Interviewer: The target is a bacterial ABM domain-containing protein, with this sequence: MYLLQGKLLAKEGEREQLAAILLQAAALMEQAEGCRLYAVATQAADPYGVHITELWKDQSAHDASLNVAGVRELIMQAMPLLAEPPQKGQEYTVLGGLGI

The starting nanobody is: DVQLVESGGGLVQPGGSLRLSCAASGFTFSTYLMGWFRQAPGKEREFIGAIWGDESEPYYEVSEKGRFTISRDNSKNTLYLQMNSLRPEDTAVYYCAADLMRGFTNPDIYWGQGTLVTVSS

Computed backbone of the complex, before any changes:
């Protein structure tokens, strides 16, 4: 399995809107084959960051999610809300665990 | 391996135009999002705009006034930025990026080394 962890940094005052876009993307992942987890989170101490944790059957399933209707539009809606360019996320090979 | 090489930067007077190119190698045709960023001295890297690999309509952050146009030629693996009506505040190093958003978490973002644009009298 393929695990991703990433963070998007919102412009001042935009974290809530950015998070809402990501929650809409999470809802669309019901249509994505091989999505096992899509969690959107914030930290109380950081008013800018929106964190995403994703678990997929494999990388191909993750990459194919760009073809799910509405995903590209949500990505383009998120871009102007970012304070910095999208950063490289962290990629993991899953060794096992509970709930997977 | 993906390699991105920007070119076309240089010195230009206010009101002038430049066309930047980003030549990609190791790139297989895909739906990847490619884009342009710039970084002025002492500032954060700023998003300019992006275009999907299927050459759908580009998106622009700084083009609300119609000065910048992004295009790509997938047969040549080349991304373009046409800049018109240049101003001194456009002085920056301009970067292209590939695989910019493969979703909202992106493990592999590729950056070029940049090309300097100087707008000065």

Designer: All the structures and outcomes here are a model's predictions, and none has been tested by experiment.

Interviewer: The first step is S56D, in CDR2, numbering sequentially along each chain. What happens?

Designer: Predicted binding is stronger, and this becomes the running best. Neither serine nor aspartate has a steady partner on the target. However, binder Glu55 gains a salt bridge to target Arg72, and binder Pro107 a backbone hydrogen bond to target Lys88, so the benefit may be indirect.

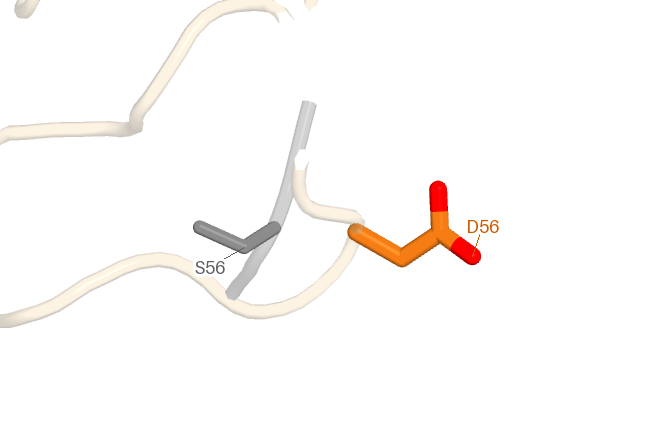
S56D is shown with the old side chain gray and the new one orange; target residues, blue in other close-ups, are too distant to draw. Throughout, dashed lines are the polar contacts of just the one model drawn; the text counts only contacts that most of the models share.

Interviewer: What about M101I, in CDR3?

Designer: The design is less likely to bind, by the model, so Met101 stays. Methionine reaches target Ile75, Met79 and Pro86, while isoleucine keeps only Ile75. In this version of the loop, the shorter side chain seems to cost more than new contacts elsewhere repay.

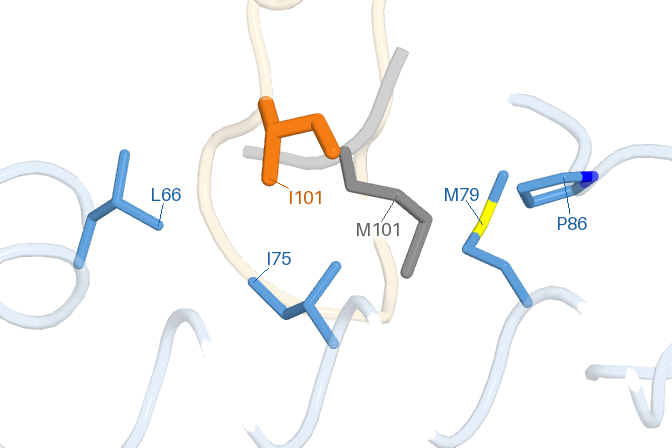
M101I is shown with target Leu66, Ile75, Met79 and Pro86.

Interviewer: How do D99M, T105I and I109L fare together in CDR3?

Designer: They strengthen predicted binding and all carry forward. Met99 reaches target Met79, where aspartate had no steady contact. Ile105 gives up threonine's hydrogen bonds to target Glu54 and His62 but adds the nonpolar Leu8 and Ile52. Binder residue 109 moves from target Pro86 and Gln87 to Pro85. Burying more hydrophobic surface may help, though no single change can take the credit.

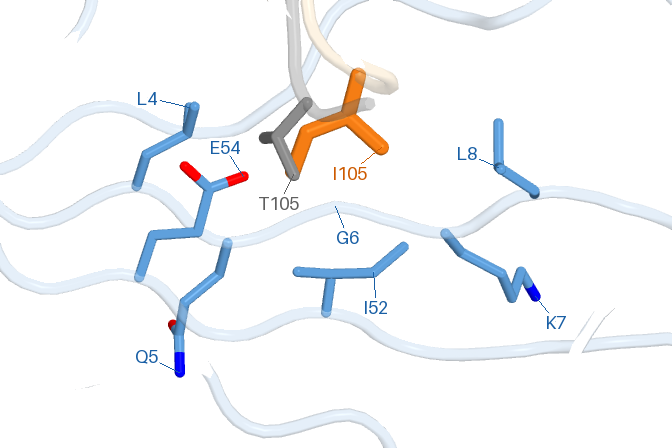
T105I is shown with target Leu4, Gly6, Leu8, Ile52 and Glu54.

Interviewer: And L33Q in CDR1, with F104V and I105L in CDR3?

Designer: Predicted binding is much weaker, and all are dropped. Binder Phe104 sits among target Leu8, Ile21, Leu22, Ala25, Leu74, Ile75 and Ala78, whereas valine only grazes Leu22 and Ile75. Leu105 keeps just target Leu8, and Gln33 nearly loses leucine's contact with target Met76. Underfilling the hydrophobic pocket is a plausible cause, but the other changes may contribute.

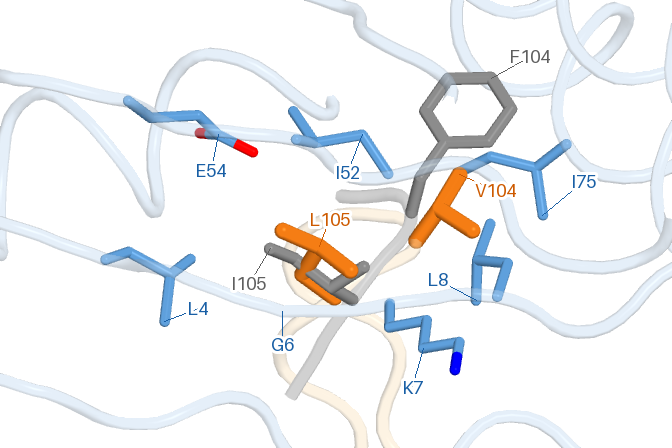
I105L and F104V are shown with target Leu4, Leu8, Ile52 and Ile75.

Interviewer: What does G103A do alone in CDR3?

Designer: It makes binding less likely, by the model, so glycine stays. Glycine lightly brushes target Leu66 and Ile75, and alanine adds only faint contact with His62 and Ser65. Binder Arg102 loses its backbone hydrogen bond to target His62, suggesting that the loop shifts without gaining a replacement bond.

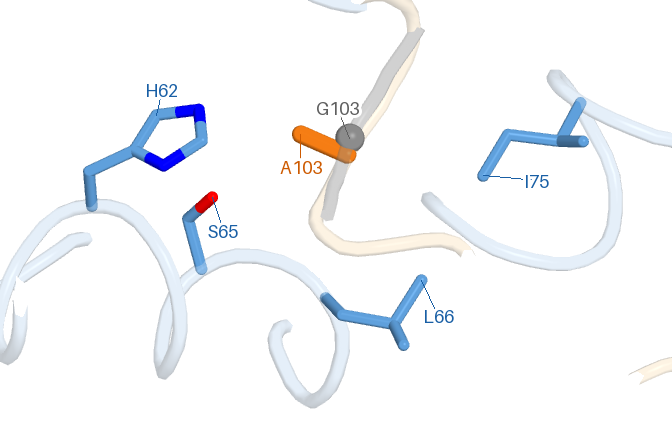
G103A is shown with target His62, Ser65, Leu66 and Ile75.

Interviewer: The next step combines W52V and Y59N in CDR2 with N106Y in CDR3.

Designer: That design is far less likely to bind, by the model, and is set aside. Val52 keeps target Arg72 and Met76 but loses Ile75, and Asn59 loses Met76. Tyr106 gains a hydrogen bond to target Glu91 while giving up asparagine's bonds to the Gln87 and Gly89 backbone. Binder Glu55's salt bridge also goes. Both the lost aromatic surface and the lost bonds may matter.

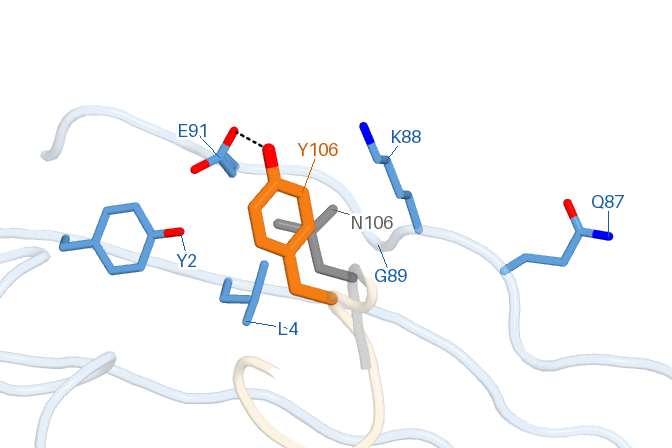
N106Y is shown with target Leu4, Gln87, Lys88, Gly89 and Glu91.

Interviewer: How about L109V?

Designer: Predicted binding is about the same, and the running best keeps leucine. Leucine rests against target Pro85, while valine just skims Pro86, so that contact appears to contribute little.

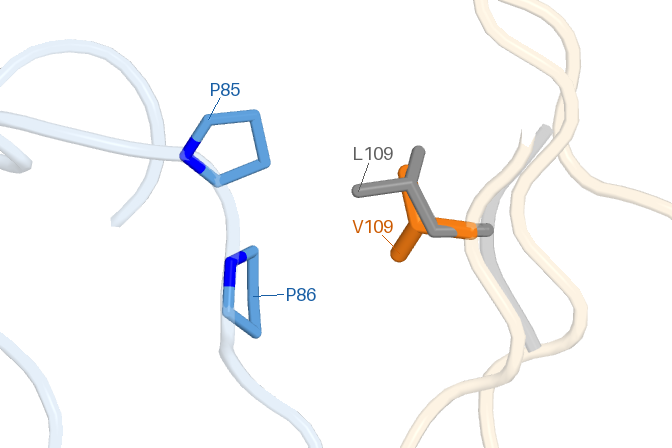
L109V is shown with target Pro85 and Pro86.

Interviewer: What comes of M101I, G103S and P107V, all in CDR3?

Designer: Stronger predicted binding, and a new running best. Ser103 hydrogen-bonds to target His62. Val107 keeps proline's contact with target Pro86, adds Gln87 and forms a backbone hydrogen bond with Lys88; unlike proline, valine has a backbone NH to donate. Binder Ile105 also pairs with the backbone of target Gly89. Residue 101 trades target Leu66 for Ile75. Since M101I alone was unfavorable earlier, it may be tolerated here without helping.

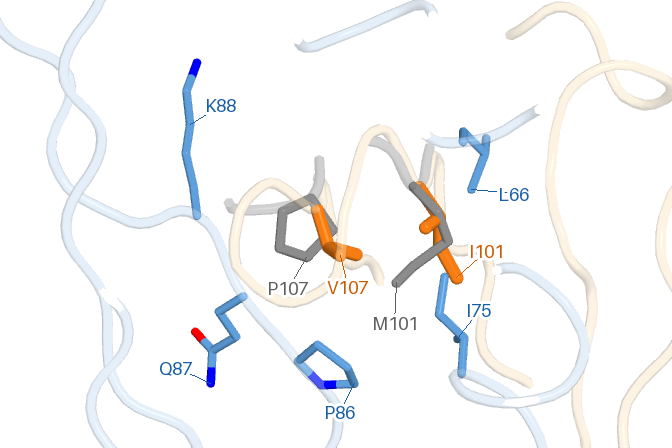
P107V and M101I are shown with target Leu66, Ile75, Pro86, Gln87 and Lys88.

Interviewer: And R102W, F104L and V107N in the same loop?

Designer: Binding becomes much less likely, by the model, so none is kept. Trp102 meets target Asp63 and removes a positive charge near target Lys88, which looks helpful. But Leu104 loses target Ile21, Leu22, Ala25 and Leu74, and Asn107 loses the backbone bond with Lys88. Those losses probably outweigh any relief of repulsion.

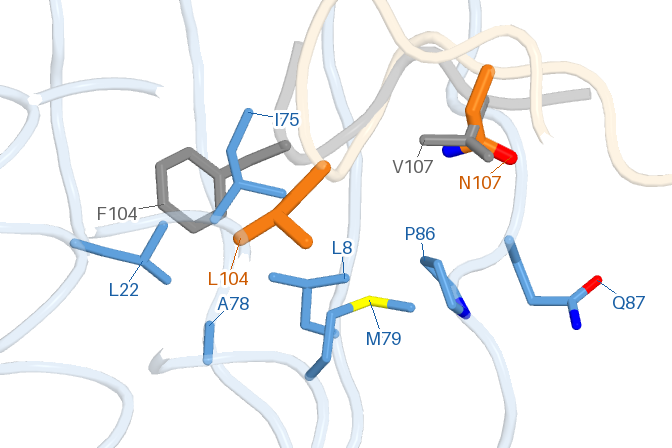
F104L and V107N are shown with target Leu8, Leu22, Ile75, Ala78, Pro86 and Gln87.

Interviewer: What about S30R and L33A in CDR1, with S103G?

Designer: By the model, binding is about as likely as before, and the running best stands. Position 30 has no steady contact either way. Ala33 largely withdraws from target Met76, and Gly103 loses the bond to His62. Possibly compensating, binder Ala50 reaches Met76, and binder Trp52 adds target Leu66 and Ile75.

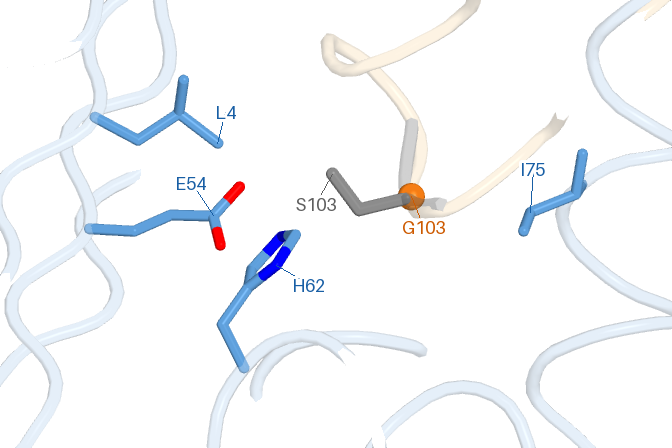
S103G is shown with target Leu4, Glu54, His62 and Ile75.

Interviewer: I101M, I105T and L109I restore starting residues. With what result?

Designer: Predicted binding hardly moves, and they are not adopted. Met101 touches target Ile75 as isoleucine does, and Ile109 shifts to Pro86. Thr105 loses target Leu4, Gln5 and Ile52 but retains Gly6, Leu8 and the Gly89 backbone bond. Threonine branches at its beta carbon, like isoleucine, which may preserve the local backbone shape.

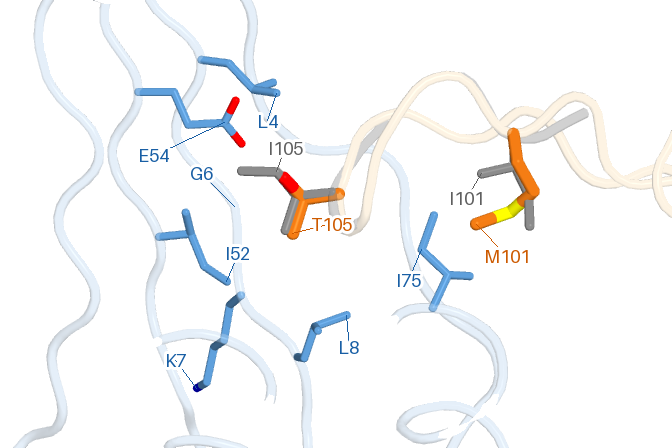
I105T and I101M are shown with target Leu4, Gly6, Leu8, Ile52 and Ile75.

Interviewer: What does I105L do by itself?

Designer: It weakens predicted binding, so isoleucine remains. Leucine keeps the bond to target Gly89 but swaps Leu8 for Lys7. Nearby, binder Phe104 loses target Ile21, and binder Val107 loses target Gln87 and its Lys88 bond. Moving the branch one carbon outward seems to unsettle the neighbors, although the side chain stays the same size.

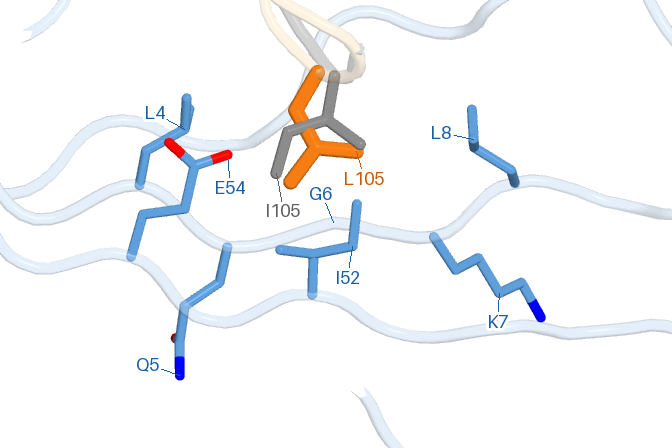
I105L is shown with target Leu4, Gln5, Gly6, Lys7, Leu8 and Ile52.

Interviewer: How does the step with Y59L, S103I and L109M turn out?

Designer: Far weaker predicted binding leaves the running best in place. Ile103 still touches target His62 but has no hydroxyl and loses the hydrogen bond. Leu59 keeps target Met76 and adds Pro80, while Met109 moves from Pro85 and Gln87 to Pro86. Binder Ile101, Asn106 and Val107 all lose contacts, so bulk at 103 may distort the loop, though this step cannot isolate it.

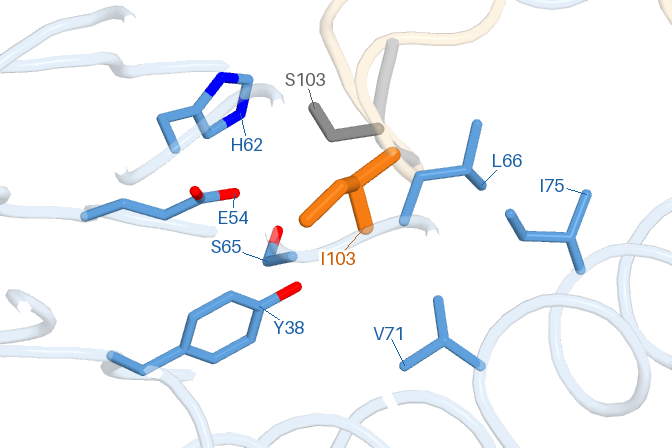
S103I is shown with target Tyr38, Glu54, His62, Ser65 and Leu66.

Interviewer: And E55D with Y59L and V107Y?

Designer: This one is less likely to bind, by the model, and is dropped. The shorter Asp55 loses glutamate's salt bridge to target Arg72. Tyr107 hydrogen-bonds to the backbone of target Pro86 and Gln87 but loses valine's pairing with Lys88. Leu59 again adds target Pro80. Either lost interaction could contribute.

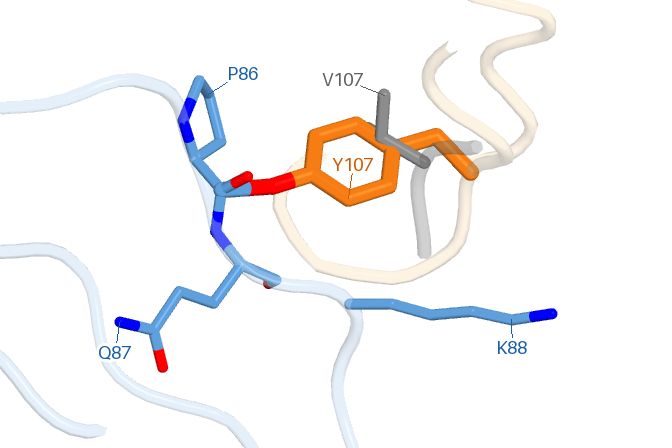
V107Y is shown with target Pro86, Gln87 and Lys88.

Interviewer: What about M99F, S103G and I105V?

Designer: Predicted binding is weaker, and none carries forward. Phe99 meets target Met79 as methionine does, Val105 loses only target Gln5, and Gly103 gives up the His62 bond. Glycine was tolerated in another combination, so the contacts do not settle the cause.

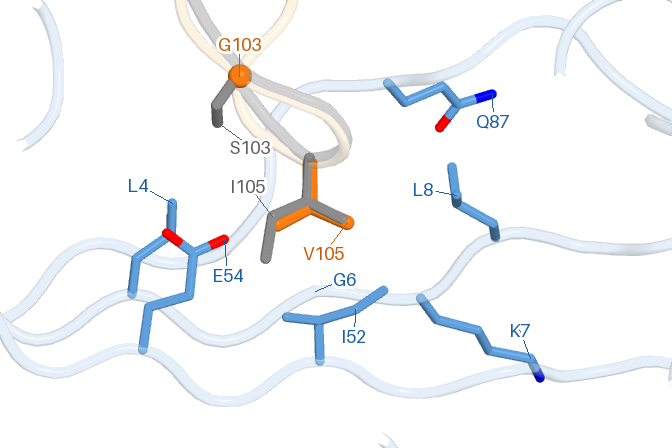
I105V and S103G are shown with target Leu4, Gly6, Leu8, Ile52 and Glu54.

Interviewer: And I105V alone?

Designer: Predicted binding is essentially unchanged, and isoleucine stays. Valine loses target Gln5 but keeps Leu4, Gly6, Leu8, Ile52 and the Gly89 bond. That supports a preference for beta branching, and suggests the previous decline involves M99F, S103G or the combination.

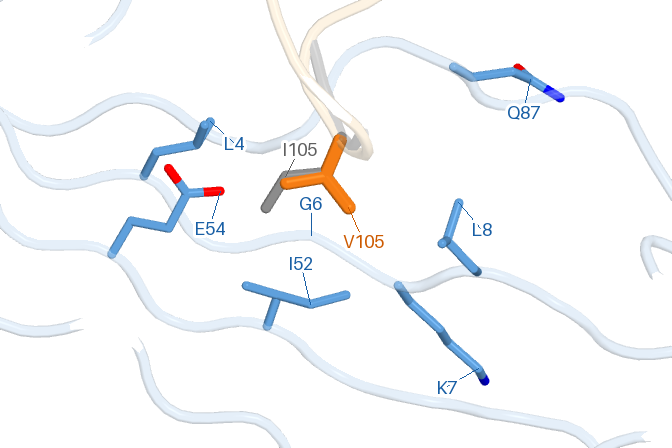
I105V is shown with target Leu4, Gly6, Leu8 and Ile52.

Interviewer: How do Y59L, N106L and V107Y fare?

Designer: The model rates binding as much less likely, so they are discarded. Leu106 lies against target Leu4, Lys88 and Glu91, losing asparagine's hydrogen bond to Tyr2 and contact with His62. Tyr107 again loses the Lys88 pairing, while Leu59 holds target Met76. New salt bridges from binder Arg102 to target Asp63 and Glu91 apparently do not compensate.

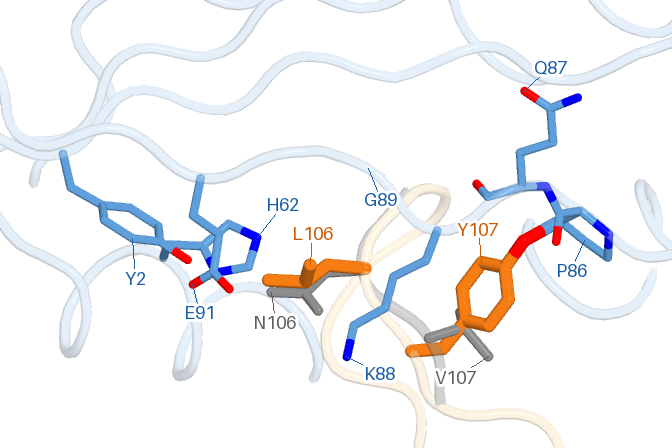
N106L and V107Y are shown with target Tyr2, His62, Pro86, Gln87, Lys88 and Glu91.

Interviewer: Which design is best overall?

Designer: The one carrying S56D, D99M, M101I, G103S, T105I, P107V and I109L. Its predicted binding is much stronger than the starting design's, and the model is confident in its interface. Its sequence is: DVQLVESGGGLVQPGGSLRLSCAASGFTFSTYLMGWFRQAPGKEREFIGAIWGDEDEPYYEVSEKGRFTISRDNSKNTLYLQMNSLRPEDTAVYYCAAMLIRSFINVDLYWGQGTLVTVSS

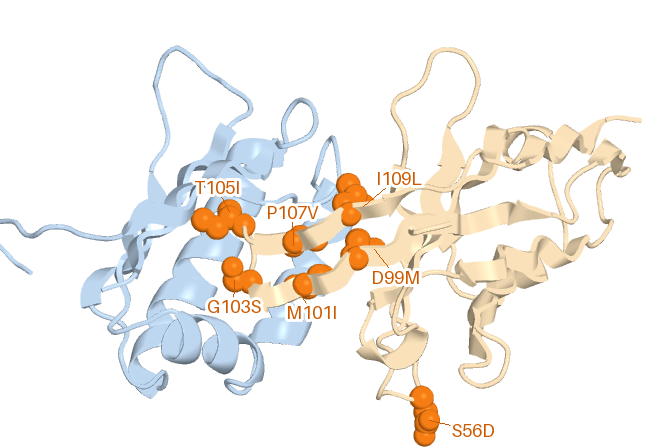
The final complex shows the target in pale blue and the binder in pale orange, with side chains that differ from the start as orange spheres.

Interviewer: So what does this target want from a binder?

Designer: The predictions favor a CDR3 that combines hydrophobic fit with backbone pairing. Binder Phe104 fills the pocket around target Ile21, Leu22, Leu74 and Ile75. Position 105 suits a beta-branched residue, isoleucine or valine, against the target's strands, and both it and Val107 bond to the backbone at target Lys88 and Gly89. Small polar side chains, Ser103 and Asn106, bond to target His62 and Tyr2.

Around that core, the favored design covers target Met76 with binder Trp52 and Tyr59, meets Met79 with binder Met99, and pairs Arg72 with binder Asp54 and Glu55. Binder positions 30, 33 and 109 appear more forgiving.

The predictions argue against leucine at 105 and alanine at 103. They also disfavor shrinking Phe104 or the CDR2 aromatics, putting bulk at 103, shortening Glu55, and replacing Asn106 or Val107 at the cost of their hydrogen bonds, although that evidence comes only from combined changes.